The site posed a mixed chemical problem: leucine, isoleucine and proline side chains, which are favorably buried, lay alongside acidic groups, which are costly to remove from water without a polar partner. The target was an outer membrane protein beta-barrel domain-containing protein from Bacteroidota, and the binder was a 125-residue nanobody. All structures were computer models, and all effects on binding were predicted from them rather than measured.

Target sequence: MKNKSKVLTYLFLIITSLFSWINQVYGQEKLNISTGFGLPELLNIGMRYQIDQTQIGLSVGSLPLGSNESVVSISGDFYYHFGGFSELSNRRPWFGRIGLNYLRDETESIIHKDFYLNTRIGRDFNISKKIGIEIGIGAIFILSDKEINKNTSNSAGTWTGGWTFDLDFPVLPSLGIGLFYRI

Starting nanobody: QVQLQESGGGLVQPGGSLRLSCAASGLRVFRDLVGWFRQAPGKEREFVAMIILILGITDYADSVKGRFTISRDNGKNTVYLQMDSLKPEDTAVYYCAAANWGPYDYTDEEEYDSWGQGTQVTVSS

Predicted structure:
């Protein structure tokens, strides 16, 4: 009686069960894969889970600023599709989007960790039943920021401040263009 | 909070070149606009150039267009103003300034939240 044979059998059953569950989710709910460029999300890729006329999504983005600087943008977003009609999808083309964005920018001497509230109004332009373009404009609000000087701190990433909400200058432009694929 | 320090000013002959530096702390590529202004003796401070850092979008005053170039050194918190073909009328104290970028008049000095101390540029005739 081989214990390794039973372990492989259980592992196979677990993996096949996970794939079966994924298939059930696809059959009842819509998953969208996205890529695009915008502010604050930068050059990004992401996933959205659609329920009726809403979507919840996560995306990760960056920009090529050379070897001396790296920037990462992580966004969590909520979409509400409120208006218009498309023959290619039951999702309404006009949407509102609100999200939280974390942006980390690291230079040779400084690390910035910023949180933003992103608000956007946009429109889907369906190319097919599965593929479309989205375009949007809006506003970005600063929720919190933090600067870490690498030369004076050996523990980069030590949190030295609390959350602060700063609305003194609330309007940065939110812009976006992207592609989405409905699965 | 953005803090700014200019350097690179000095005396130069007409037709010469200088490069000004604006060293910054707190400057964010994503959200900051950096501008250069100048003030000649007895005159009001005037717009020279600006850069929106994340987009690399620049603009210049008509009097310096084609002679001055604003740029950022990626990886460093420094903005440069390269001044070529200098004229005696370019003699002034040069200031760098920062604001959050957005749809507003970037030629208006009142839109900028943070200012450097200035550096003197003298073009001798």
């Amino acid at each position: 009686m081989k214990n390794k044979s039973k372990v492989l059998t259980y592992l196979f059953l677990i993996i096949t069960s996970l794939f079966s569950w994924i298939n059930q989710v696809y059959g009842q709910e819509k998953l969208n894969i996205s890529t695009g460029f915008g502010l604050p999300e930068l050059l990004n890729i992401g996933m959205r889970y659609q329920i009726d006329q809403t979507q919840i999504g996560l995306s990760v983005g960056s920009l090529p600023l050379g070897s001396n600087e790296s920037v990462v943008s992580i966004s969590g977003d909520f979409y509400y599709h409120f208006g218009g009609f498309s023959e290619l999808s039951n999702r309404r083309p006009w949407f509102g989007r609100i999200g939280l964005n974390y942006l980390r920018d690291e230079t040779e001497s400084i690390i910035h960790k910023d949180f933003y509230l992103n608000t956007r109004i946009g429109r889907d332009f369906n190319i097919s039943k599965k593929i479309g373009i989205e375009i949007g404009i809006g506003a970005i609000f600063i929720l919190s920021d933090k600067e870490i000087n690498k030369n004076t701190s050996n523990s980069a990433g030590t949190w030295t401040g609390g959350w602060t909400f700063d609305l003194d200058f609330p309007v940065l432009p939110s812009l976006g263009i992207g592609l989405f694929y409905r699965i | 909070q953005v803090q700014l320090q200019e350097s690179g000013g000095g005396l130069v002959q007409p037709g010469g070149s200088l490069r000004l530096s604006c060293a910054a702390s707190g400057l964010r590529v994503f959200r900051d606009l950096v501008g250069w202004f100048r003030q000649a003796p007895g005159k009001e401070r005037e717009f020279v150039a600006m850069i929106i850092l994340i987009l690399g979008i620049t603009d210049y005053a008509d009097s310096v267009k084609g002679r001055f170039t604003i740029s950022r050194d990626n990886g460093k918190n420094t903005v440069y103003l390269q001044m070529d073909s200098l004229k005696p009328e370019d003699t002034a104290v040069y200031y760098c300034a920062a604001a959050n970028w957005g749809p507003y008049d970037y030629t208006d000095e009142e839109e900028y939240d943070s200012w450097g101390q200035g550096t003197q540029v003298t073009v001798s005739s």

Residues were numbered sequentially along each chain, not by an antibody scheme. All mutations were in the binder, whose CDR1, CDR2 and CDR3 loops and framework contacted the target in the starting model.

## Step 1: p.Arg31Leu

For the p.Arg31Leu variant, predicted binding deteriorated sharply. In CDR1, Arg31 had packed against target Tyr116, Ile142 and Leu172 and formed a salt bridge with Asp145. Leucine kept the packing but could not pair with the carboxylate, and binder Arg28 also lost its bridge to target Asp114. New contacts from binder Leu27 and Val29 apparently did not compensate.

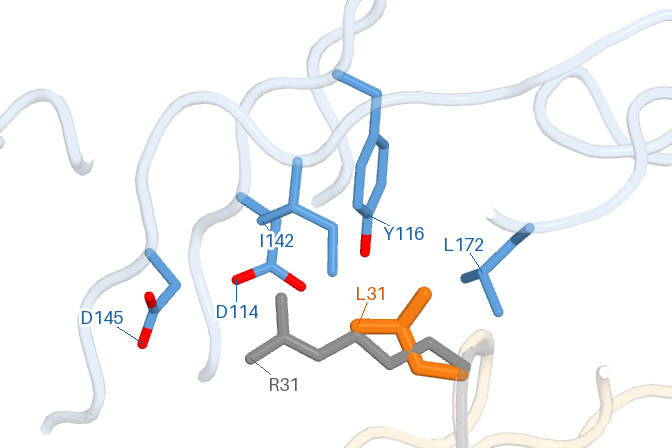
The p.Arg31Leu site, with the old side chain in gray, the new one in orange and target residues, including Tyr116 and Asp145, in blue. Here and below, any dashes link polar atoms that lie close in one sampled model; the description keeps to bonds found in a majority of the models.

## Step 2: p.Phe30Thr

The p.Phe30Thr variant looked like a worse binder than the starting design in the models. The CDR1 phenylalanine had lain against a largely hydrophobic patch of target Leu39, Pro40, Leu103, Tyr116, Ile140 and Leu172. The small, polar threonine reached only Leu103. Backbone hydrogen bonds from binder Gly26 and Gly75 were also lost, so the cost may have extended beyond the side chain.

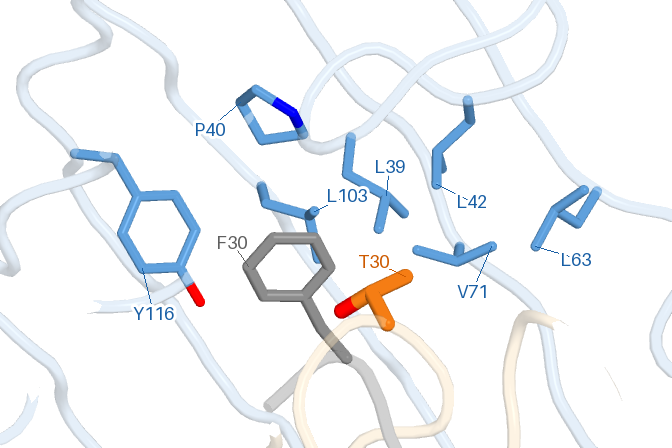
The p.Phe30Thr site with target Leu39, Pro40, Leu103 and Tyr116.

## Step 3: p.Asn100Arg

The p.Asn100Arg variant was built from the starting design and was predicted to bind about equally well. In CDR3, Asn100 had touched target Leu172, and arginine also reached Ile142. Its charge found no partner, which may have offset the added packing. The mutation was not kept.

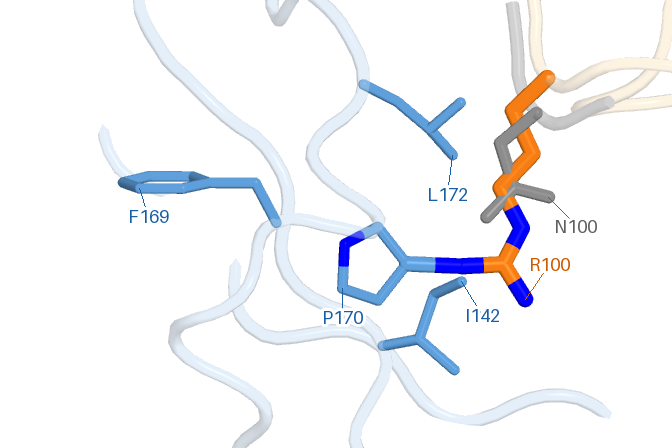
The p.Asn100Arg site with target Ile142, Pro170 and Leu172.

## Step 4: p.Arg28Trp

With p.Arg28Trp, predicted binding fell steeply. Arg28, in CDR1, had rested against target His112, Asp114 and Asp145, forming a salt bridge with Asp114. The variant could not be placed reliably on the target, leaving no new contacts to interpret. A bulky indole may have fitted this polar patch poorly.

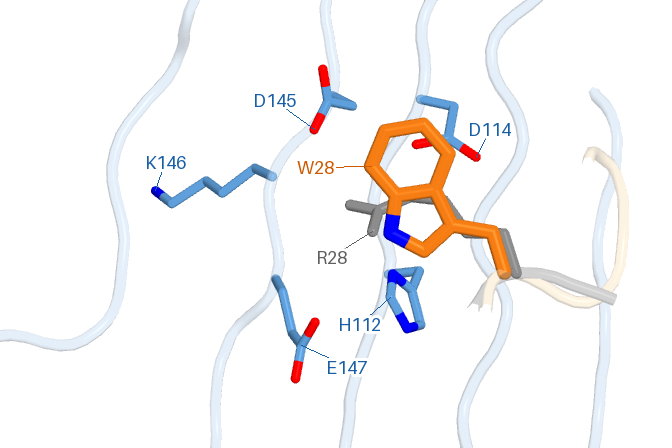
The p.Arg28Trp site with target His112, Asp114 and Asp145.

## Step 5: p.Arg28Trp + p.Phe30Tyr

The p.Arg28Trp + p.Phe30Tyr variant appeared to be a far worse binder than the starting design. Again the modelled arrangement was too uncertain to show what replaced the original CDR1 contacts. Because tryptophan alone had done likewise, the effect of the tyrosine hydroxyl remained unknown.

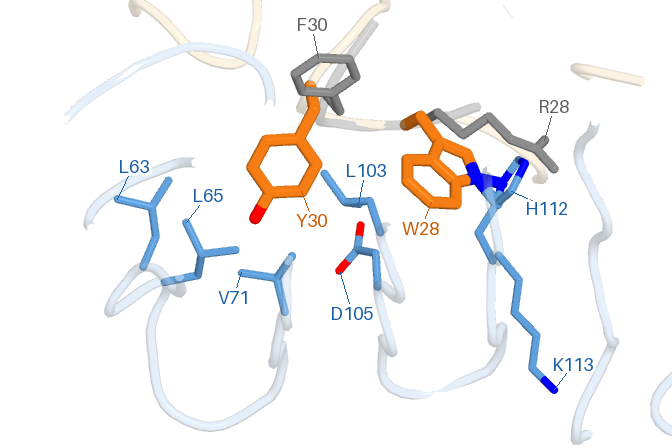
The p.Arg28Trp + p.Phe30Tyr sites with target Leu103, Asp105 and His112.

## Step 6: p.Phe30Val

Also derived from the starting design, the p.Phe30Val variant was computed to be neither stronger nor weaker. Like threonine, valine retained only target Leu103. Here, however, the backbone hydrogen bonds survived, and binder Asn77 gained packing and a hydrogen bond with target Thr107, possibly balancing the loss of the ring. Phe30 was retained.

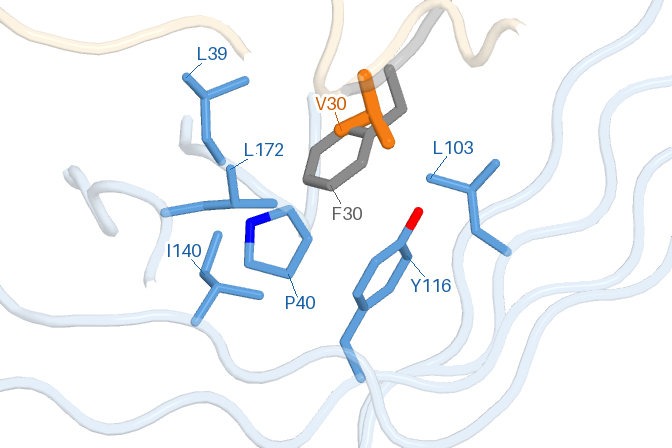
The p.Phe30Val site with target Leu39, Leu103, Tyr116 and Ile140.

## Step 7: p.Arg31His

For the p.Arg31His variant, binding probably deteriorated. Histidine, shorter than arginine and mostly neutral, preserved the packing on target Tyr116, Ile142 and Leu172 but not the salt bridge to Asp145. Binder Leu27 and Val29 again gained contacts. Both replacements at this position thus pointed to the value of the charge pair.

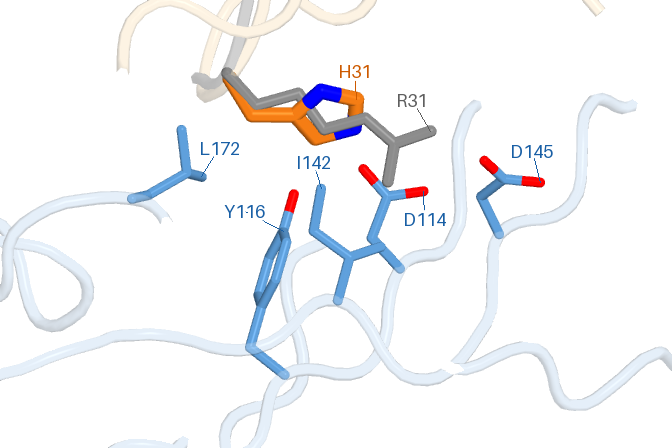
The p.Arg31His site with target Tyr116, Ile142, Asp145 and Leu172.

## Step 8: p.Arg28His + p.Trp101Val

The p.Arg28His + p.Trp101Val variant was modelled as a worse binder than the starting design. His28 replaced the salt bridge to target Asp114 with a hydrogen bond and no longer reached Asp145. In CDR3, Trp101 had covered target Leu39 and Pro173, whereas valine only grazed Leu172. Binder Gly26 and Phe30 lost contacts too. The decline could not be assigned to either mutation.

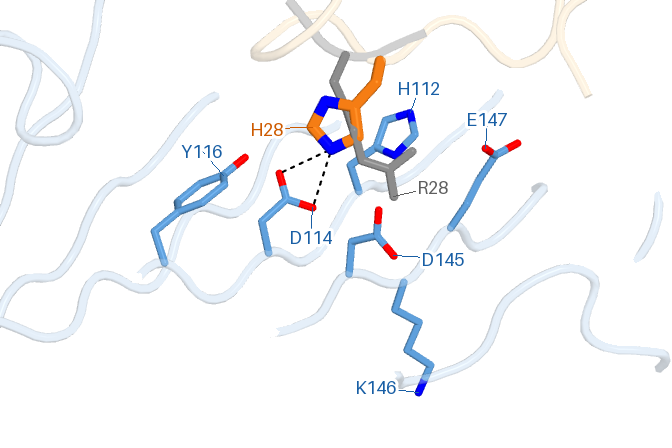
The p.Arg28His site with target His112, Asp114 and Asp145.

## Step 9: p.Asn100Leu

The p.Asn100Leu variant, built from the starting design, was the stronger binder by prediction. Leucine extended the packing from target Leu172 to Ile142 and Pro170. This nonpolar surface probably suited a hydrocarbon better than an amide or the charged group of step 3. The variant became the best design so far.

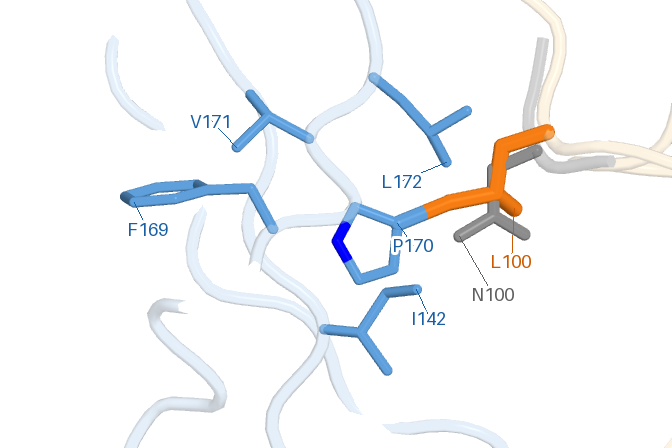
The p.Asn100Leu site with target Ile142, Pro170 and Leu172.

## Step 10: p.Arg28Ser

With p.Arg28Ser added, binding probably improved. In the Leu100 design, Arg28 had formed salt bridges with target Asp114, Asp145 and Glu147. Serine gave these up, but stayed against His112 and hydrogen-bonded to Asp114. Binder Val29 gained packing on target Leu65 and Asp105, while Leu100 lost Leu172. The smaller residue may have let CDR1 settle differently, although the contacts did not fully explain the gain. Ser28 was carried forward.

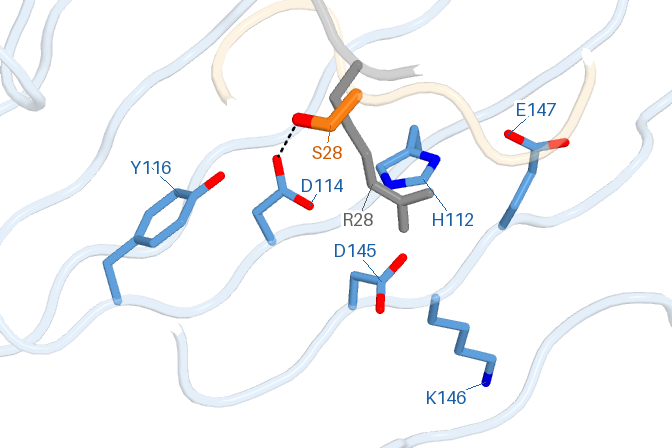
The p.Arg28Ser site with target His112, Asp114, Asp145 and Glu147.

## Step 11: p.Leu100Val + p.Asp113Asn

In the models, the p.Leu100Val + p.Asp113Asn variant looked like a better binder than the best design so far. Valine kept target Ile142 and Pro170 and regained Leu172. Binder position 113, in CDR3, made no persistent contact before or after, though removing a negative charge could have helped against an acidic site. The effects were not separated, and both mutations were kept.

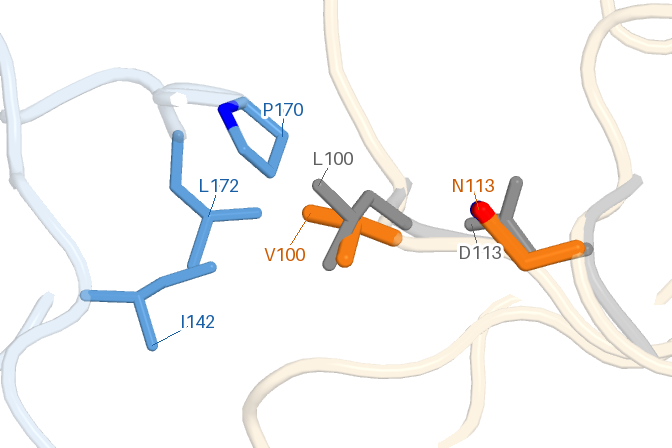
The p.Leu100Val + p.Asp113Asn variant near target Ile142, Pro170 and Leu172.

## Step 12: p.Val100Leu + p.Gly102Phe

The p.Val100Leu + p.Gly102Phe variant, made from the step 11 design, was predicted to be much weaker. Leucine touched the same target residues as valine. In CDR3, Gly102 had brushed target Val171 and Pro173, and phenylalanine packed against Pro173. Binder Ser28 lost its packing on target His112, while Arg31 gained a bridge to Asp114. Replacing a flexible glycine may have strained the loop, but neither mutation was isolated here.

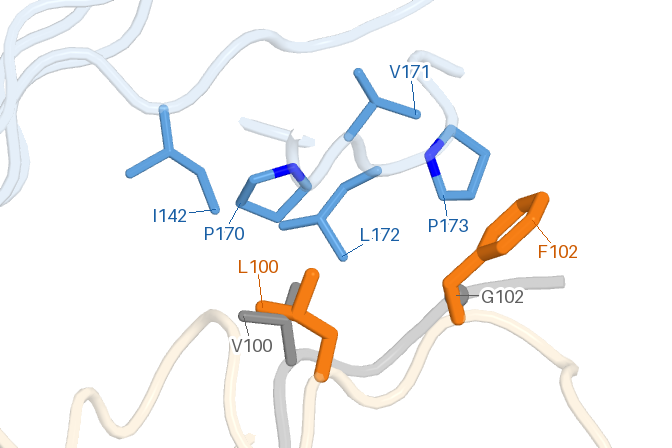
The p.Val100Leu + p.Gly102Phe sites with target Pro170, Val171, Leu172 and Pro173.

## Step 13: p.Val29Ile

For the p.Val29Ile variant, binding probably remained about the same. This CDR1 position packed against target Leu65 and Asp105 with either residue, so the extra carbon found no new partner. Binder Phe30 lost contact with target Leu42. Val29 was retained.

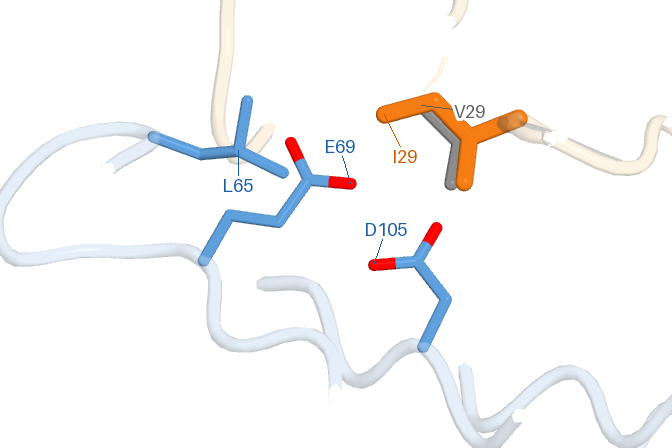
The p.Val29Ile site with target Leu65 and Asp105.

## Step 14: p.Ser28Asn

The p.Ser28Asn variant was modelled as a far worse binder than the best design so far. Asparagine kept the hydrogen bond to target Asp114 but not the packing on His112. Although binder Arg31 gained target Tyr116, binder Val29, Asn77 and Val100 lost contacts with target Leu65, Thr107 and Ile142, respectively. The larger amide may have disturbed the fit that serine allowed.

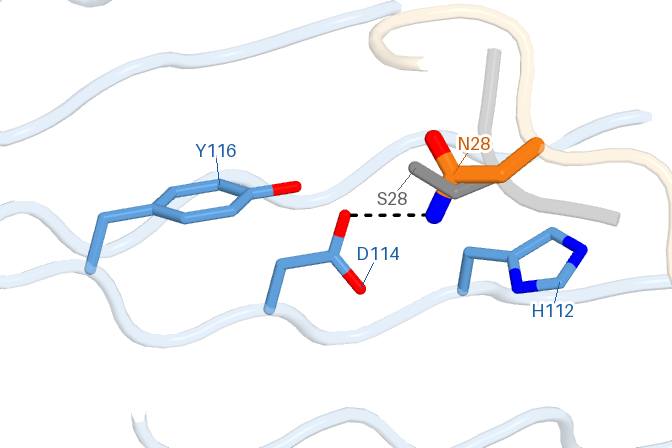
The p.Ser28Asn site with target His112, Asp114 and Tyr116.

## Step 15: p.Phe30Ile

Built from the step 11 design, the p.Phe30Ile variant was by far the weaker binder in the prediction. Isoleucine kept target Leu39, Pro40, Leu103 and Tyr116 but lost Leu42, Ile140 and Leu172. Binder Val29 and Val100 also lost packing. Since the smaller valine had been tolerated in the starting design, size alone was no explanation; the surrounding contacts probably mattered as well.

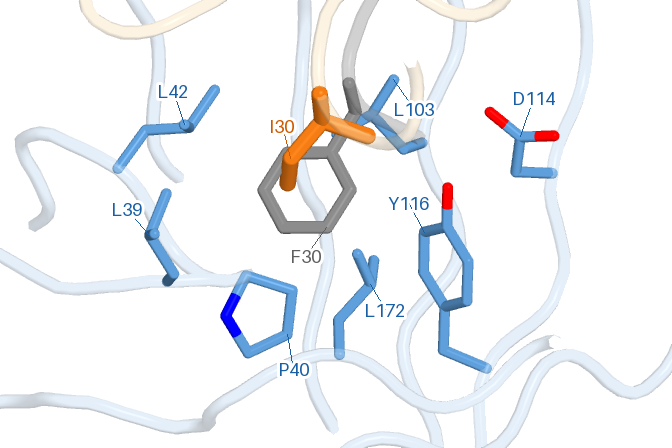
The p.Phe30Ile site with target Leu39, Leu42, Leu103 and Leu172.

## Final design and requirements of the site

The best design overall was that of step 11, p.Arg28Ser + p.Asn100Val + p.Asp113Asn. It was predicted to bind far better than the starting nanobody, and its interface was modelled with confidence.

Final sequence: QVQLQESGGGLVQPGGSLRLSCAASGLSVFRDLVGWFRQAPGKEREFVAMIILILGITDYADSVKGRFTISRDNGKNTVYLQMDSLKPEDTAVYYCAAAVWGPYDYTDEEEYNSWGQGTQVTVSS

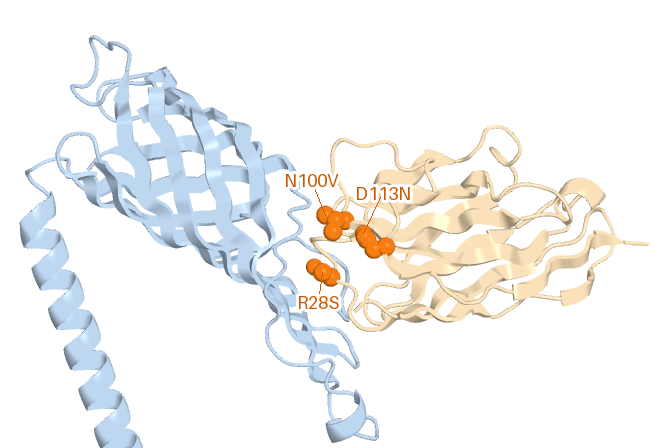
The final complex, with the target in pale blue, the binder in pale orange and side chains that differ from the start as orange spheres.

The predictions favored broad hydrophobic coverage with selected polar pairings. Binder Phe30 spanned the patch around target Leu39, Leu103 and Ile140, and no replacement improved on it. Position 100 favored an aliphatic side chain against target Ile142, Pro170 and Leu172, with Trp101 packing alongside. Position 31 favored arginine paired with target Asp145, whereas position 28 did best with a small hydroxyl side chain beside target His112 and Asp114. Valine sufficed at position 29. Binder Gly26, Ile54, Arg72 and the framework stretch Asn74 to Asn77 completed the interface but were never varied.

The predictions argued against removing the charge at position 31, placing tryptophan or asparagine at 28, or placing threonine or isoleucine at 30. Shrinking Trp101 and enlarging Gly102 were also suspect, though each was tested only alongside another mutation.